# Designing a minibinder against methionine–tRNA ligase

The target was methionine–tRNA ligase: MNRPTIRFDDFDKLELIIAEVLTAERVPGTDKLMQLRISTGADERTIVAGIAHKYTPEEMVGKKIVYLANLAPRKIRGIMSYGMLLAAVVDGDPVLLIPDKDVPAGAPVS

The starting binder had 64 residues: DRYVKLRGDSDKAEKVFDFLVDEIDFGYIFELDDDSEVTVYAKTRALAQEVAARVREKYGEVLQ

Folding the sequences together gives this model.
Amino acid sequence: MNRPTIRFDDFDKLELIIAEVLTAERVPGTDKLMQLRISTGADERTIVAGIAHKYTPEEMVGKKIVYLANLAPRKIRGIMSYGMLLAAVVDGDPVLLIPDKDVPAGAPVS
Amino acid sequence: DRYVKLRGDSDKAEKVFDFLVDEIDFGYIFELDDDSEVTVYAKTRALAQEVAARVREKYGEVLQ
């Protein structure tokens, strides 16, 4: 990947934290969308992510994820989504990024 | 530069956006601006252009 070099202040614009999945459900009428309610440690938010073809709602509950909190909100299939989770992309499919040791929701990611 | 913009009326733009978020592989980012413009971000410009071609096939021609 050969994107231009950035300065630290560009990276510092991103609010990256650990979030915990509180509930999860598939978005009706879609194959890949999952609606997640997450804890940021300070509040709860809804995100919509294209992971339902690789992950079940059941395995998502309690999972700690890497969360970009300050992405502009967007409406997806009528659901307001606040921020996004981060995943590795392998052959077009997500593999979620998770902390390798237990951390609290809200822990900063740097 | 790793993106393509697709423009149409608000009904078409929203339908295109909903199609993209459900159908396209993970690793793409889609934005819907002013209810009339969808931006597709991809790992490369070529991949973004490929997605744009799929949109034209399904929804007819859109302006960039």

All structures and effects on binding described here were predicted by computation, not measured.

## The first helix and the second strand

Round 1 tried D22V in the binder's first helix, and the replacement was predicted to be harmful. Asp22 had rested against target Thr30, hydrogen-bonded to the backbone of target Asp31 and Lys32, and formed a salt bridge with target Arg77. The valine variant could not be placed reliably on the target. Valine's side chain cannot make those polar bonds, and their loss probably outweighed any relief of the repulsion from target Asp31. The starting design remained the current lead.

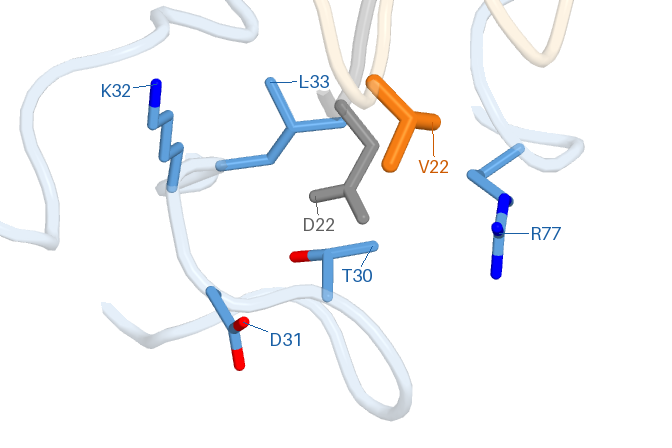
D22V near target Thr30, Asp31, Lys32 and Arg77, with the old side chain gray, the new one orange and target residues blue. In every panel, a dashed line is a polar contact in that particular model; the description keeps to bonds found in a majority of the models.

Round 2, F19A + I29D, was predicted to improve binding. In the binder's second strand, Ile29 had made a nonpolar contact with target Met84, whereas Asp29 formed a salt bridge with target Arg74. In the first helix, Phe19 had lacked a steady target partner, and Ala19 only grazed target Arg77. The new charge pair was a plausible source of the gain, but neither replacement was tested alone. Both were carried forward in the current lead.

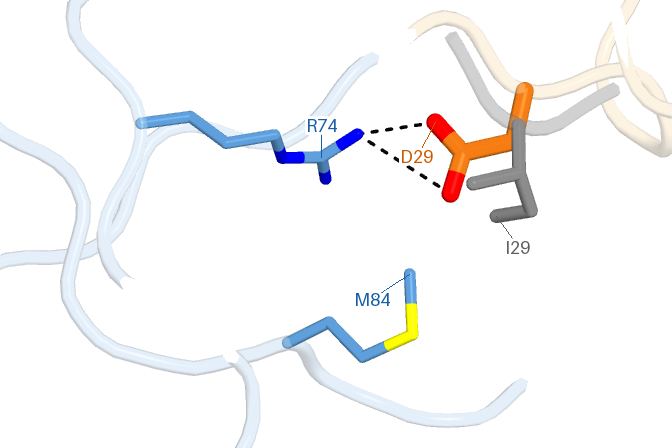
I29D beside target Arg74 and Met84.

## The first helix and the loop after it

Round 3 made F26M in the loop after the first helix, and predicted affinity was far lower. Binder Phe26 had nestled among target Gly50, Ala87, Val89, Asp93 and Pro94, with a hydrogen bond between its backbone and that of target Gly92. With methionine, no dependable binding arrangement emerged. Since methionine is also hydrophobic, the result suggested that this pocket needed the broad, rigid shape of the ring.

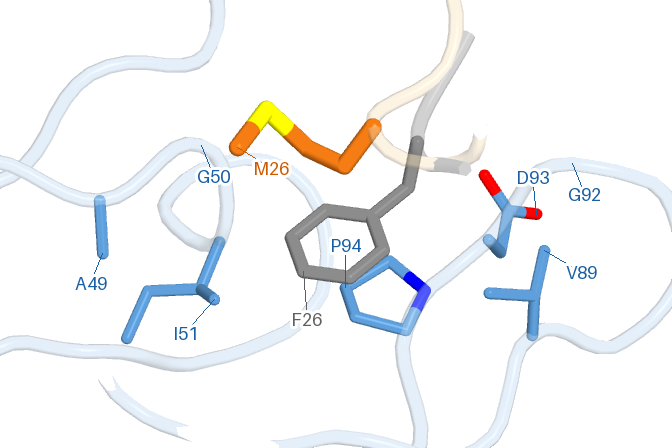
F26M laid onto the earlier design's pose, near target Gly50, Val89, Gly92 and Pro94.

In round 4, E23I + I24T was expected to give a much weaker binder. Glu23, at the end of the binder's helix, and Ile24, at the start of its loop, had each only brushed target Lys32, and the variant's position on the target was uncertain. Such faint contacts did not explain the loss. Exchanging polar and nonpolar character at neighboring positions may have disturbed the turn out of the helix.

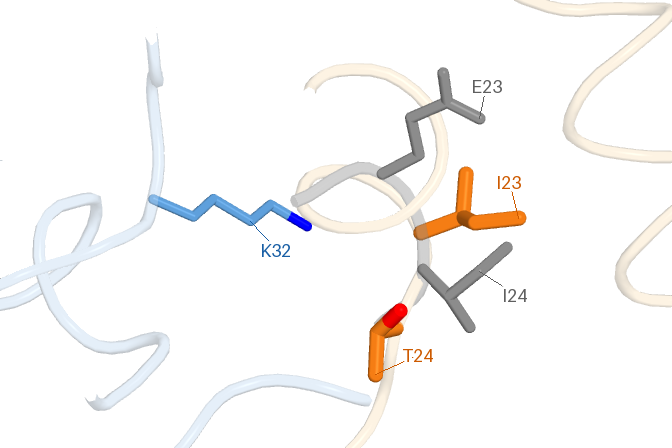
E23I + I24T beside target Lys32.

Round 5 combined D22I + K43L and was far inferior by the score. Binder Asp22 had lain against target Thr30 and Asp31 while bonding to the backbone of Asp31 and Lys32. Binder Lys43, in a later loop, had scarcely reached target Arg3. No trustworthy new contacts could be read. As in round 1, a branched hydrocarbon had displaced a hydrogen-bond acceptor, which likely contributed, although K43L could have added to the damage.

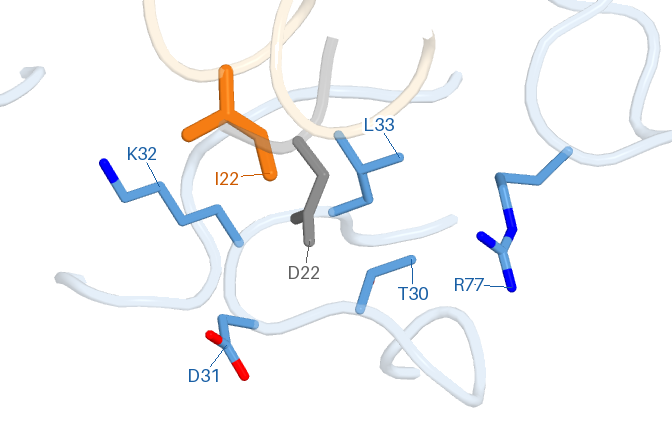
D22I near target Thr30, Asp31, Lys32 and Arg77.

Round 6, F17W + F26M, was predicted to impair binding severely. Phe17 in the binder's helix had leaned on target Ile76, while binder Phe26 had occupied the pocket around target Val89. The variant had no well-defined placement. Because F26M alone had caused a large predicted loss, this round said little about tryptophan at position 17, except that the larger ring did not rescue the design.

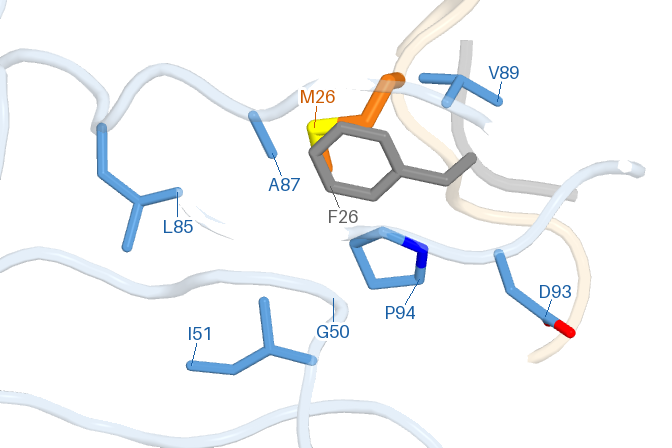
F26M among target Gly50, Ala87, Val89 and Pro94.

With D18E + A19G in round 7, predicted affinity fell sharply. Binder Asp18 had sat against target Arg77 and hydrogen-bonded with it through both side chain and backbone, while binder Ala19 had made only marginal contact there. The new complex was too uncertain to interpret. Glutamate's extra carbon could have misplaced the carboxylate, and glycine could have loosened the helix, but the two effects were not separated.

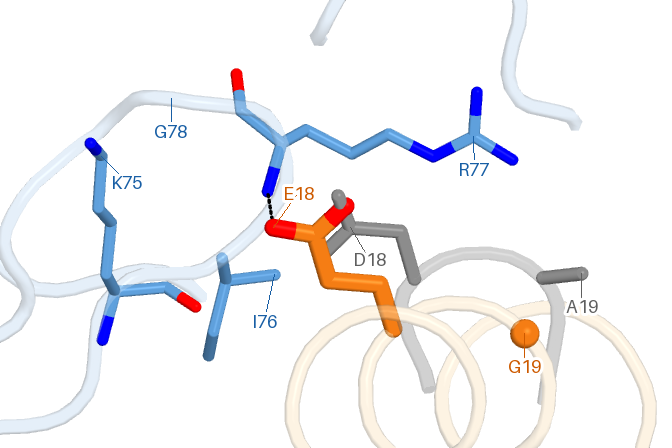
D18E + A19G near target Lys75, Ile76, Arg77 and Gly78.

## The loop with its flanking helix and strand

Round 8 paired F26M + D29P and was predicted to be very harmful. It removed both the binder's ring from the pocket around target Val89 and the carboxylate that had paired with target Arg74, leaving no reliable model of the complex. Proline lacks a backbone NH and often disrupts strands, but F26M could have accounted for the outcome by itself.

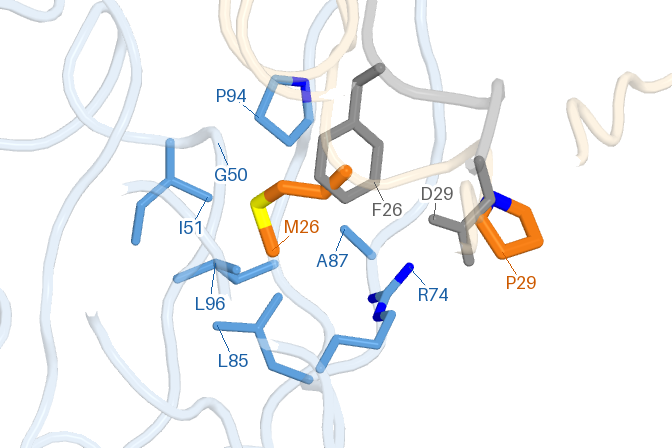
F26M + D29P laid onto the earlier design's pose, near target Gly50, Arg74, Ala87 and Pro94.

The variant of round 9, F17N + F26K, was expected to be a far weaker binder. The two binder rings had covered target Ile76 and the pocket lined by target Ala87, Val89 and Pro94. Where their successors would sit was unresolved. Burying an amide or a charge against nonpolar groups sacrifices hydration with little in return, so either replacement might have been costly.

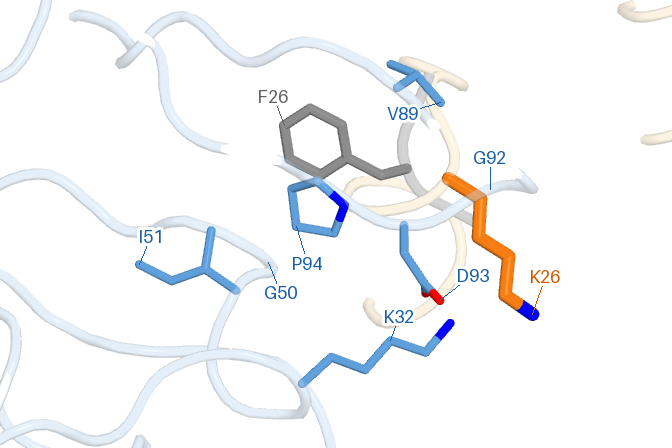
F26K laid onto the earlier design's pose, near target Gly50, Val89, Asp93 and Pro94.

Round 10 tested F30Y in the second strand, and it was greatly inferior by the score. Binder Phe30 had hydrogen-bonded to target Arg74 through its backbone, which tyrosine could in principle also do. Yet the variant found no convincing position on the target. The contacts did not explain why one added hydroxyl mattered so much.

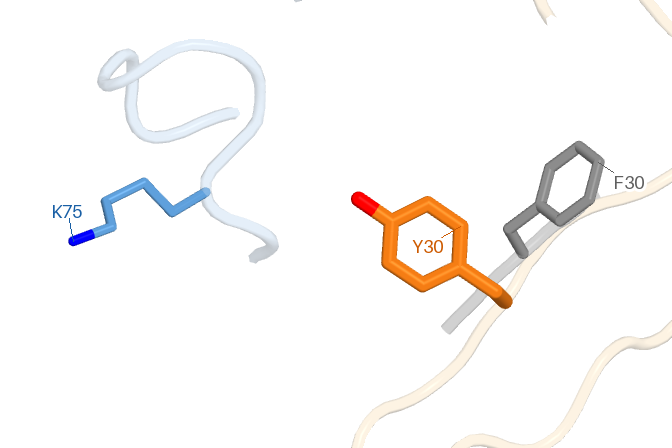
F30Y laid onto the earlier design's pose, beside target Lys75.

Much lower affinity was predicted for D22S + F26S in round 11. Binder Asp22 had bonded to the backbone of target Asp31 and Lys32, and binder Phe26 had filled the pocket around target Val89. Neither serine could be located with confidence. Serine can form hydrogen bonds, but it is shorter than aspartate and far smaller than phenylalanine, so both attachments may have weakened together.

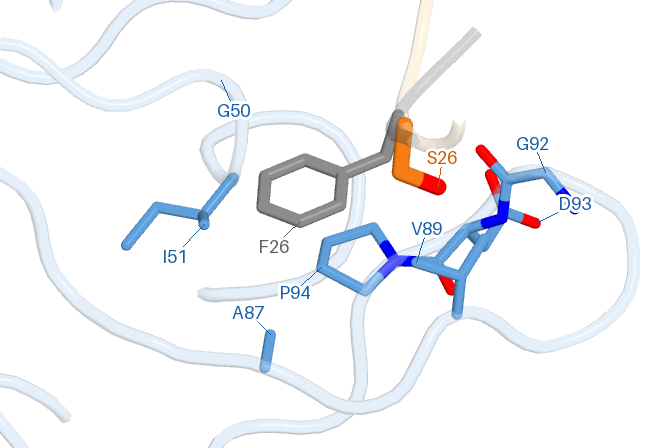
F26S laid onto the earlier design's pose, among target Gly50, Ala87, Val89 and Pro94.

Round 12 placed D18E + V21K in the first helix and was predicted to impair binding greatly. Binder Asp18 had hydrogen-bonded with target Arg77, and binder Val21 had joined Phe17 against target Ile76. The variant's contacts were unreliable. Lysine may have been a poor match for a nonpolar patch flanked by target Lys75 and Arg77, although D18E, shared with round 7, remained another possible cause.

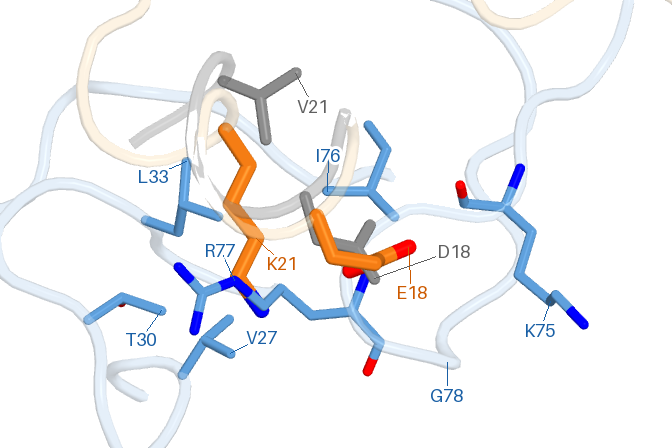
D18E + V21K laid onto the earlier design's pose, near target Leu33, Lys75, Ile76 and Arg77.

In round 13, E14D + F30W was predicted to be strongly harmful. Glu14 in the binder's helix had formed a salt bridge with target Lys75, and the backbone of binder Phe30 had bonded to target Arg74. No clear binding mode remained. The shorter aspartate might have fallen short of the lysine, while round 10 suggested that enlarging the ring at position 30 could be enough to do harm.

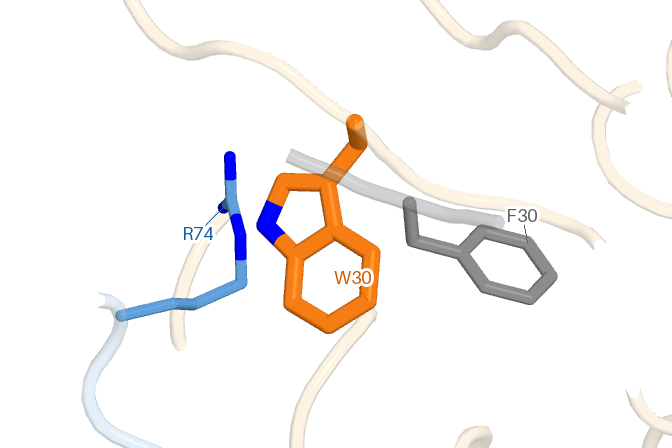
F30W beside target Arg74.

Round 14, F17Q + E23D, gave a far lower predicted affinity. Within the binder's helix, Phe17 had covered target Ile76, whereas Glu23 had only skimmed target Lys32. The variant could not be positioned securely. Loss of nonpolar cover on Ile76 was a reasonable explanation, but neither position was ever changed alone.

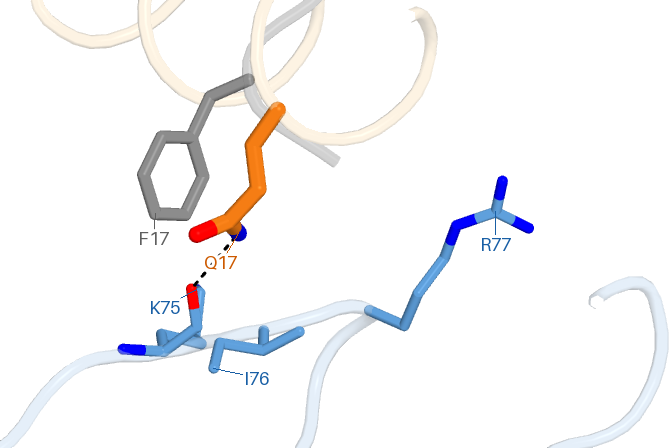
F17Q near target Lys75, Ile76 and Arg77.

Round 15 introduced G27D in the loop, and a much weaker binder was expected. Binder Gly27 had made just a glancing contact with target Val89, and the aspartate variant's placement was doubtful. Glycine permits backbone angles that other residues resist, so aspartate may have distorted the loop beside Phe26 or brought charge too near a nonpolar surface. The round 2 design was still the current lead.

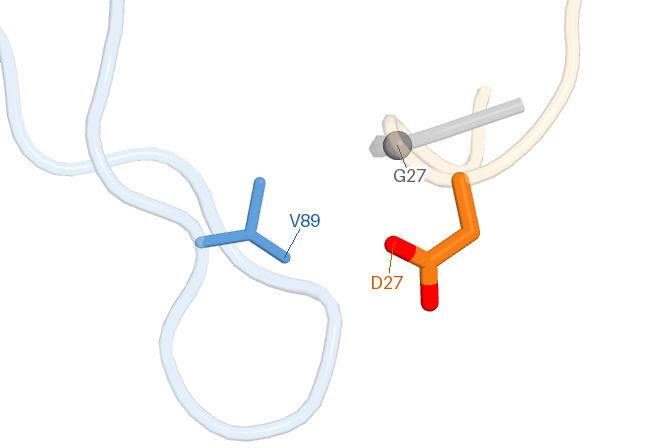
G27D beside target Val89.

## The second strand and the scaffold behind the interface

Round 16 made D29Y, and predicted affinity was far higher. Binder Asp29 had offered a salt bridge to target Arg74. Tyr29 instead hydrogen-bonded to that arginine and lay against it, as well as against target Leu71 and Met84. Tyrosine thus seemed to unite the nonpolar contact of the original isoleucine with the polar attachment of aspartate. Although binder Val21 lost its contact with target Ile76 in this model, the variant became the current lead.

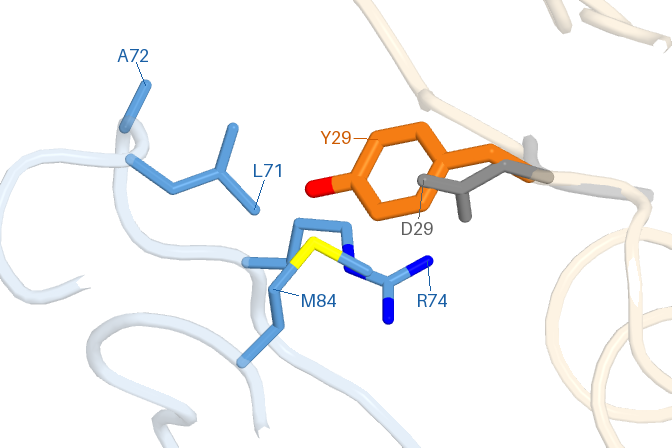
D29Y among target Leu71, Ala72, Arg74 and Met84.

In round 17, S36G + E50Q was predicted to be helpful. Neither binder position, 36 in the third strand or 50 in the second helix, contacted the target steadily before or after, so direct contacts did not explain the gain. A salt bridge appeared between binder Glu14 and target Lys75, but it had also been seen in an earlier lead. An indirect effect through the binder's fold was possible, and both replacements were kept.

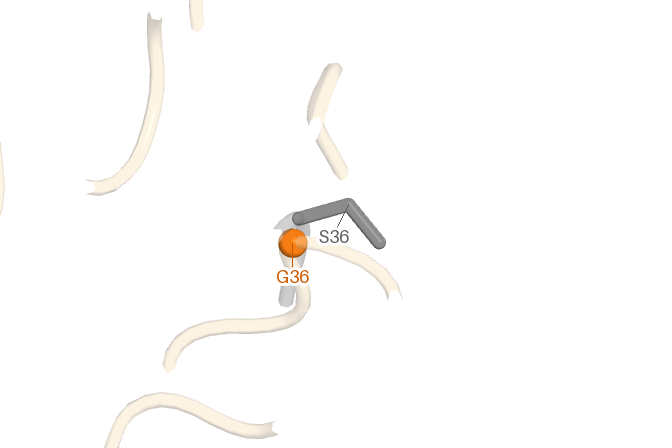
S36G, with no target residue close enough to be drawn.

## The interface as a whole

The best design came from round 17. It carried F19A + I29Y + S36G + E50Q relative to the start, was far superior to it by the score, and had a confidently predicted interface.

Its sequence was: DRYVKLRGDSDKAEKVFDALVDEIDFGYYFELDDDGEVTVYAKTRALAQQVAARVREKYGEVLQ

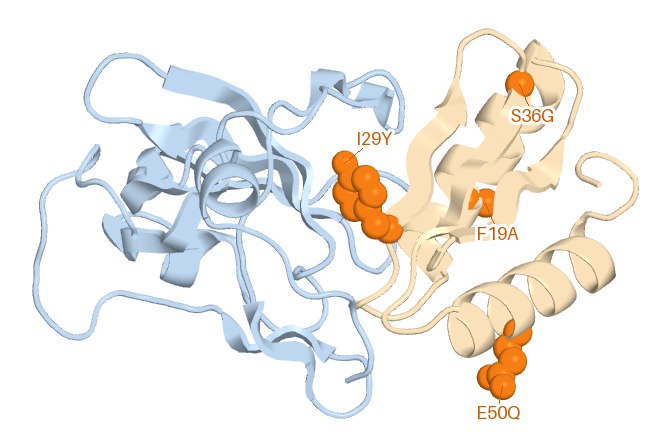
The whole final complex, with the target pale blue, the binder pale orange and side chains that differ from the start as orange spheres.

The predictions favored two aromatic anchors on the binder, each supported by a single replacement. One was Phe26, in the pocket formed by target Gly50, Ala87, Val89, Asp93 and Pro94. The other was Tyr29, whose ring and hydroxyl suited the mixed surface of target Leu71, Arg74 and Met84. They also favored Asp22, apparently as a hydrogen-bond acceptor for the backbone of target Asp31 and Lys32.

The rest of the modelled interface was less directly tested. The binder's nonpolar Phe17 and Val21 both met target Ile76 in the final complex, and its acidic Glu14, Asp18 and Asp25 engaged target Lys75, Arg77 and Lys32, respectively.

The predictions argued against a branched hydrocarbon at binder position 22, loss of the ring at 26, aspartate in place of Gly27, and a larger aromatic in place of Phe30. Overall, they favored well-fitted rings on this target's nonpolar patches, bordered by acidic side chains that reached its basic residues and exposed backbone.